The target is the 16S rRNA (guanine(966)-N(2))-methyltransferase RsmD from Bacilli bacterium.

Target sequence: MRIIAGDFKGRTIKTIKGLSTRPTLDKVREALFNILGQYFDGGVALDLFAGSGALGIEALSRGMEKCIFVDVNYEAIKMIKENLKNLGIDSCEVIKNDAIKALDGSLKGYQFDLVFLDPPYKKNLIDTILQKLIDNNLLKKDATIVVESSKEESFMENYKSLVFQKAYVYGITKLSIYKNVGDDYD

Starting minibinder: QVVNPNSSEYGEFALMLMLRTIVRRSDGDPELEARMIREVAEDVGLSEEEVRRLVREARKIYGQ

Predicted starting complex, target first:
């Protein structure tokens, strides 16, 4: 799969075997462009349930200084490390752990500017993770959280300073955008 | 804000995200998986068999 933009534009990363075929997409939405069409001026990203790390790597290519990758799957961790090595990236952390344990433990002390979140289906898991991001003080003010789900799913809209902004539907997939707005209204 | 997308440079990312959605959100529900495979195949212009093969590969990375 090819990196779309930024410092690593056109470089290939490993993802799903056989994905290198370029399909024609009649229904592609600019949800990815609104998220991945941005450039960042530093900051720290979290790719939670990272898989191949493609979203975190794209964010790094577009100016994120650091990304923390978390996944429980050994094959995913191996692939993330290979992709980072092939790109010459040595400033990131790759954590093999359960996401909830990471949020309650090894991620403490970080404050993220950008979070990608693609958990497995489980009742209330997305809401639980959104609450932990806030309650464990893991988000910078104005941090963006991107949640991947099926198009029929619904989640909490607000939790303390965390506020739902918008959703983009993309085939069977929905990307829901949240922002940590902080106390700017004072 | 919804904007009409330019598809060709995001096609692989879009397909990757849809394959992740199938693996992550249809687990344990063969009827839902089959429906999602059909929808993705139609959306991206691939056969259902080809999408099913990609789902098998995706499960190695995105599976529980």

All structures and outcomes here are computed predictions, and none has been tested by experiment.

The first mutant carries F13D, in the binder's first helix, where the phenylalanine lies against target M1, I4, L32, L36, A54 and L55. The replacement is predicted to be beneficial, and this becomes the best design so far. The binder shifts, and D13 sits by target D26, V28 and R29, forming a salt bridge with R29 and a hydrogen bond to its backbone. Binder L17 and M18 also reach target T173 and G171, respectively. The new seating apparently outweighs both the lost hydrophobic contacts and the nearby negative charge of D26.

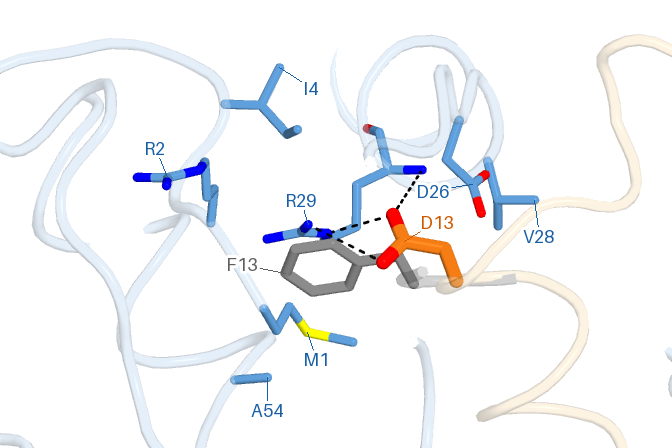
F13D, with the old side chain in gray, the new one in orange, and target residues including M1, I4, D26 and R29 in blue. Throughout, dashed lines are the polar contacts of just the one model drawn; the text follows the consensus of the predictions, so the two can differ.

D13N removes the charge from that aspartate, the partner of target R29, while keeping its size. By the score, the mutant is far inferior, so D13 stays. The asparagine rests against target M1 and I4, and the new contacts of binder L17 and M18 disappear. This suggests that the charge holds the helix in its shifted position.

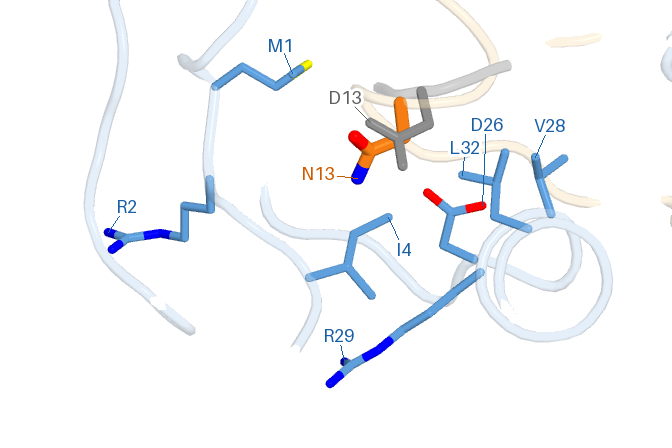
D13N, shown with target M1, I4, D26 and R29.

In the loop before the first helix, binder Y10 leans on target Y170 and hydrogen-bonds to the backbone of G171. Removing its hydroxyl with Y10F is predicted to be neutral, and the tyrosine is retained. F10 loses that bond but still meets Y170, while its backbone bonds to target R22. The hydroxyl seems dispensable.

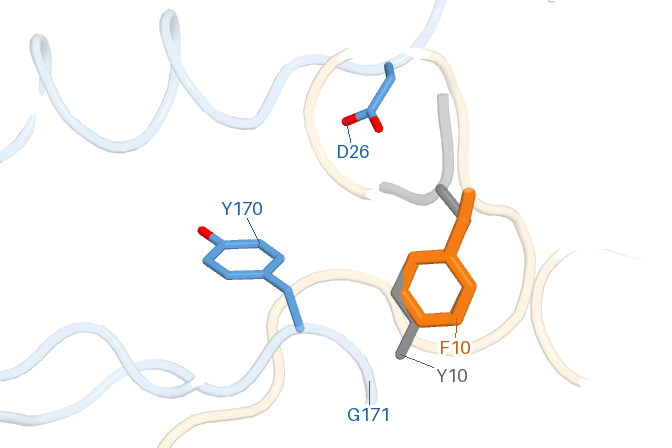
Y10F beside target D26, Y170 and G171.

The replacement I22F puts an aromatic ring at a first-helix position that touches target I172. It is predicted to be deleterious and is dropped. The phenylalanine only grazes I172, so the smaller, branched isoleucine probably fits this surface better.

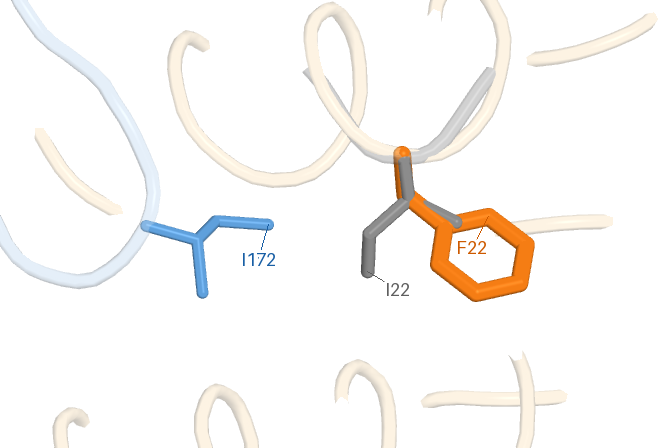
I22F and target I172.

L15F enlarges another first-helix side chain, a leucine in contact with target L19. This mutant is inferior by the score to the best design so far. The ring still touches L19, while farther along the helix binder R24 loses a salt bridge to target D71. The extra bulk may nudge the helix, though the local contacts do not explain the result.

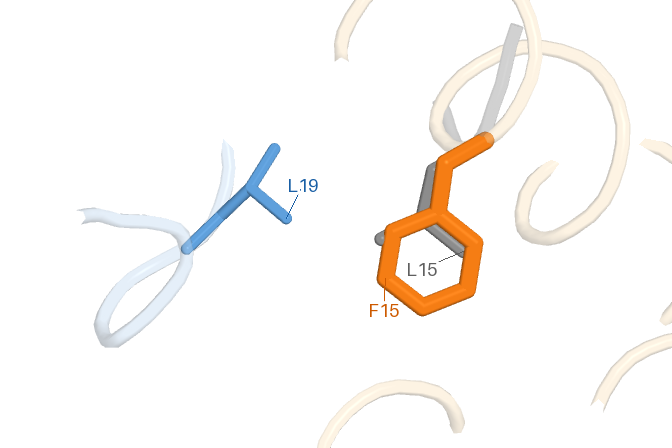
L15F next to target L19.

Binder N4, in the N-terminal strand, has no lasting contact with the target, and N4E gives it a negative charge. The change is predicted to be harmless, but with no advantage it is not kept. The glutamate touches target V169, a hydrophobic neighbor that presumably offers a carboxylate little.

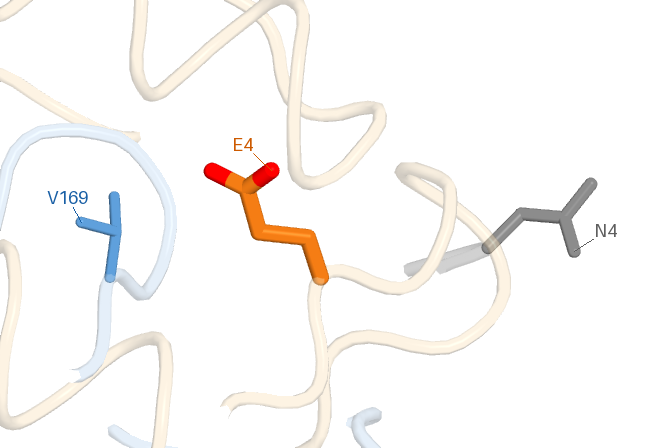
N4E near target V169, with the old binder laid onto the new pose.

P5V replaces the adjacent loop proline, which likewise has no consistent partner on the target. The mutant is superior by the score and becomes the best design so far, carrying both F13D and P5V. V5 lies against target Y170, and the backbones of binder V3 and V5 both hydrogen-bond to that of target V169. Binder L17 and M18 add contacts with target V28 and Y170, respectively. Valine has the backbone NH that proline lacks and favors an extended chain, which likely lets the N-terminus pair with the target's strand.

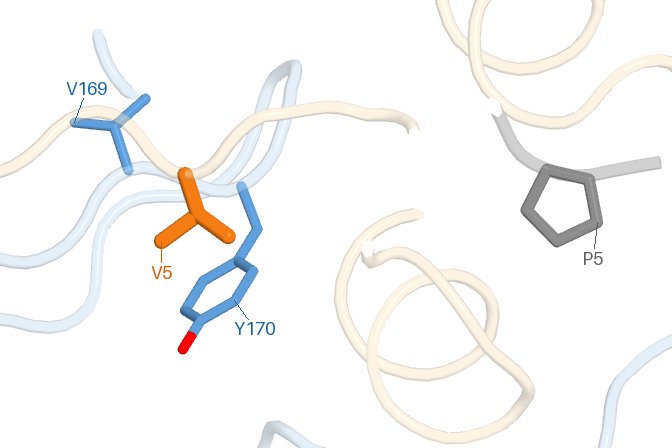
P5V with target V169 and Y170, the old binder superimposed on the new pose.

In this design, binder Y10 rests on target Y170 and G171 and bonds to the G171 backbone. Y10D, which substitutes a short acid, is predicted to be strongly deleterious and is discarded. The aspartate merely brushes target R22 and T24, and binder L17 and M18 lose the contacts they gained with P5V. The ring probably helps seat the helix as well as covering Y170.

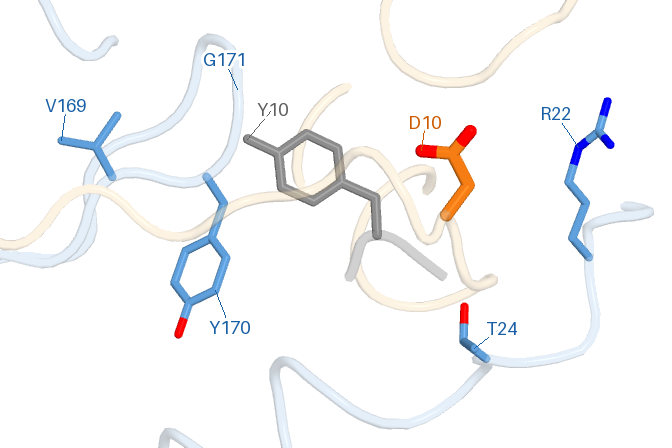
Y10D among target R22, T24, Y170 and G171.

L15P places a proline in the first helix, where the leucine meets target L19. The prediction is that this is very harmful, and the leucine remains. P15 makes no stable target contact, and binder E12 also parts from L19. Lost packing and proline's disruption of helical hydrogen bonds could both contribute.

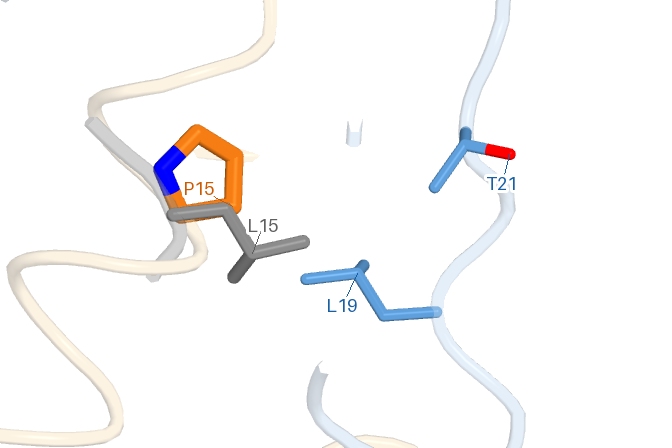
L15P, shown with target L19 and T21.

With L15G, the same side chain facing target L19 is removed altogether. The mutant is far inferior by the score and is set aside. Glycine keeps no hold on the target, and binder Y62 loses its hydrogen bond to target S52. Since glycine is also a poor helix former, packing and helix stability cannot be separated here. Together with the phenylalanine result, this points to a need for a medium-sized, helix-friendly hydrophobic residue.

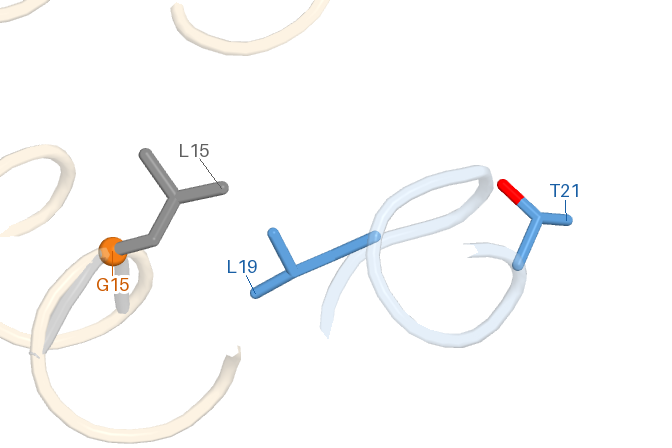
L15G beside target L19 and T21.

Late in the first helix, binder R24 forms a salt bridge with target D118, touches P120, and hydrogen-bonds to the backbones of F49, D118 and Y121. R24N is predicted to be harmful, so the arginine stays. Asparagine preserves hydrogen bonds to D118 and Y121 and the contact with P120, but loses the salt bridge and the bond to F49. Binder R35 also gives up its salt bridge to target E152. Arginine's reach and charge seem to suit this acidic site better than a short, neutral amide.

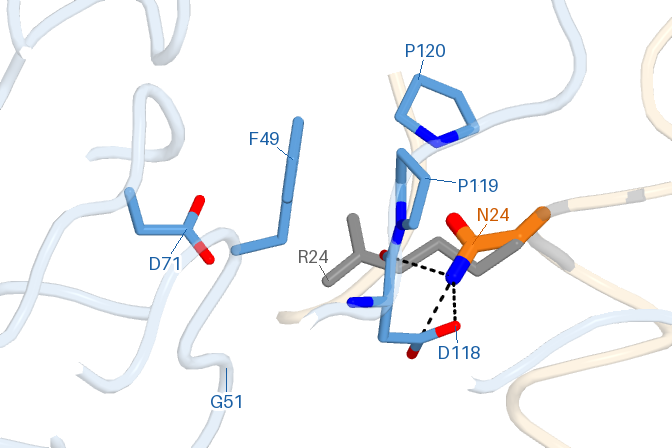
R24N with target F49, D71, D118 and P120.

V5I adds one carbon to the binder loop valine that pairs with the backbone of target V169 and touches Y170. The replacement is predicted to be neutral, and valine is carried forward. Isoleucine makes the same contacts, suggesting that either beta-branched side chain supports the pairing.

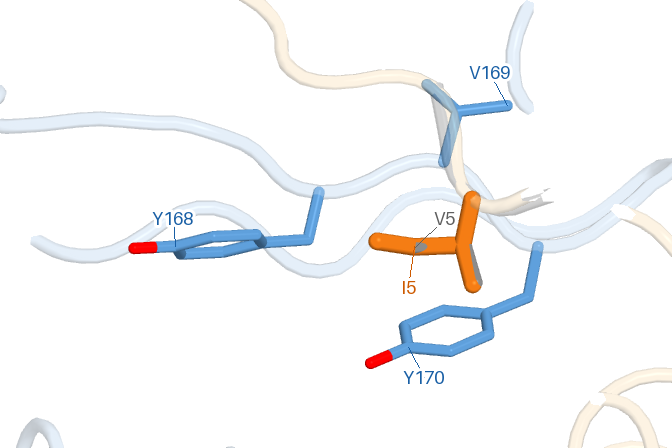
V5I alongside target Y168, V169 and Y170.

Early in the first helix, binder E12 touches target L19 and hydrogen-bonds through its backbone to target D26. The E12P mutant is inferior by the score and is not adopted. Proline lies against D26 but loses both the hydrogen bond and the L19 contact. Its missing backbone NH is a plausible cause.

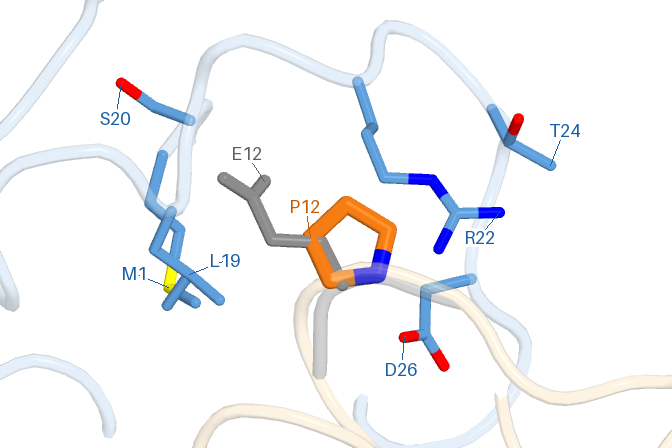
E12P, with target residues including L19, R22 and D26.

Y10L offers an aliphatic side chain in place of the loop tyrosine that covers target Y170 and G171. This replacement is predicted to be deleterious, leaving the best design so far unchanged. Leucine still touches Y170 but no longer engages G171, and binder L17 loses its own contact with Y170. With phenylalanine tolerated before P5V was added, and aspartate very costly, the position appears to favor a flat aromatic ring over hydrophobicity alone.

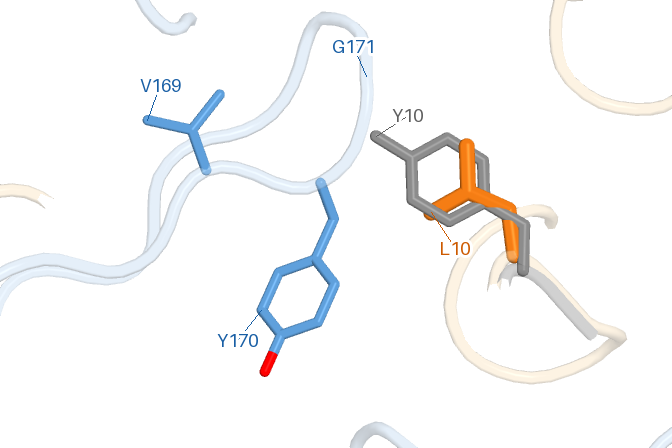
L10 of the Y10L mutant near target V169, Y170 and G171.

In the N-terminal strand, V2T introduces a hydroxyl where the valine only skims target A167 and V169. The score is essentially unchanged, and V2 is kept. Threonine's contacts are just as faint, so this side chain probably contributes little to the interface.

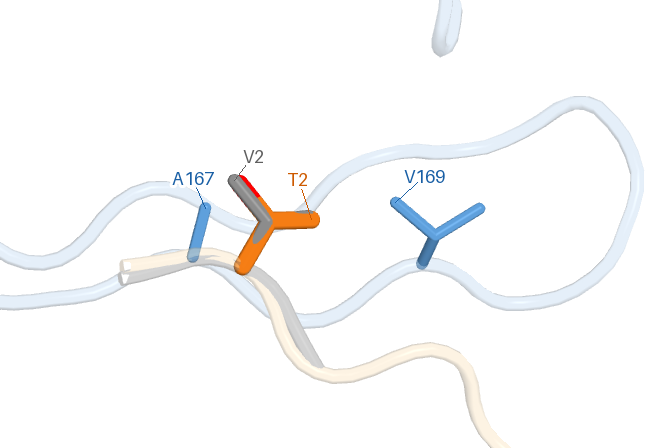
V2T next to target A167 and V169.

Binder T21, in the first helix, sits against target S150 and I172 and hydrogen-bonds to T173. T21Y is predicted to be highly deleterious and is rejected. Tyrosine touches target S149, S150, I172 and T173, but bonds to S150 instead of T173. Around it, binder L17 loses its backbone bond to T173, binder M18 leaves I172, and binder R25 leaves S150. The large ring likely makes room for itself at its neighbors' expense.

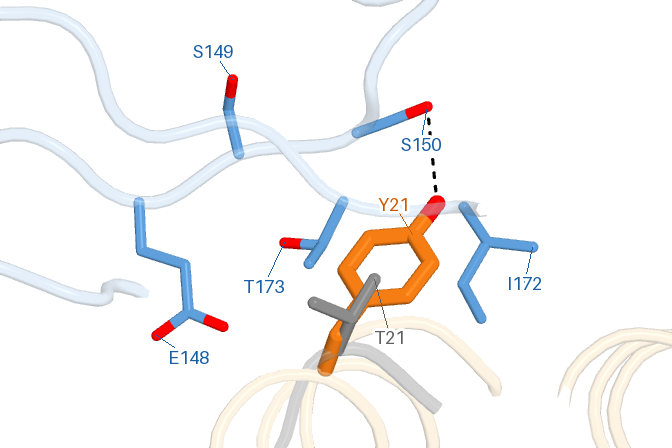
T21Y among target S149, S150, I172 and T173.

The best design overall carries F13D and P5V. It is superior to the starting design by the score, and its interface is predicted with confidence.

Final sequence: QVVNVNSSEYGEDALMLMLRTIVRRSDGDPELEARMIREVAEDVGLSEEEVRRLVREARKIYGQ

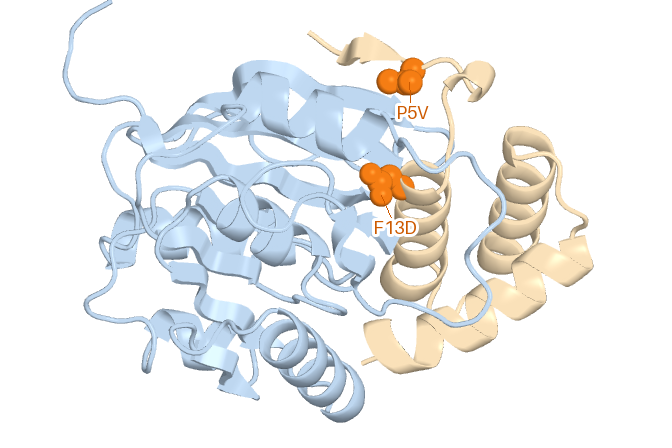
The final complex, with the target in pale blue, the binder in pale orange, and the side chains changed by F13D and P5V as orange spheres.

Against this target, the predictions favor a first helix with well-matched charges: aspartate at binder position 13 facing target R29, and arginine at 24 facing target D118. They also favor valine or isoleucine at position 5, where the backbone pairs with target V169, and an aromatic ring at 10 against target Y170. Close fit is preferred to added bulk, with leucine at 15 on target L19, threonine at 21 bonded to target T173, and isoleucine at 22 on target I172. In the model, binder R20 and R25 add salt bridges, while binder M16, L17, M18 and I61 supply hydrophobic contacts, though no mutant tests them directly. Binder positions 2 and 4 look tolerant, on the evidence of one replacement each. The predictions argue against neutral amides at 13 and 24, aromatic side chains at 15, 21 and 22, aspartate or leucine at 10, glycine at 15, and proline at 5, 12 or 15.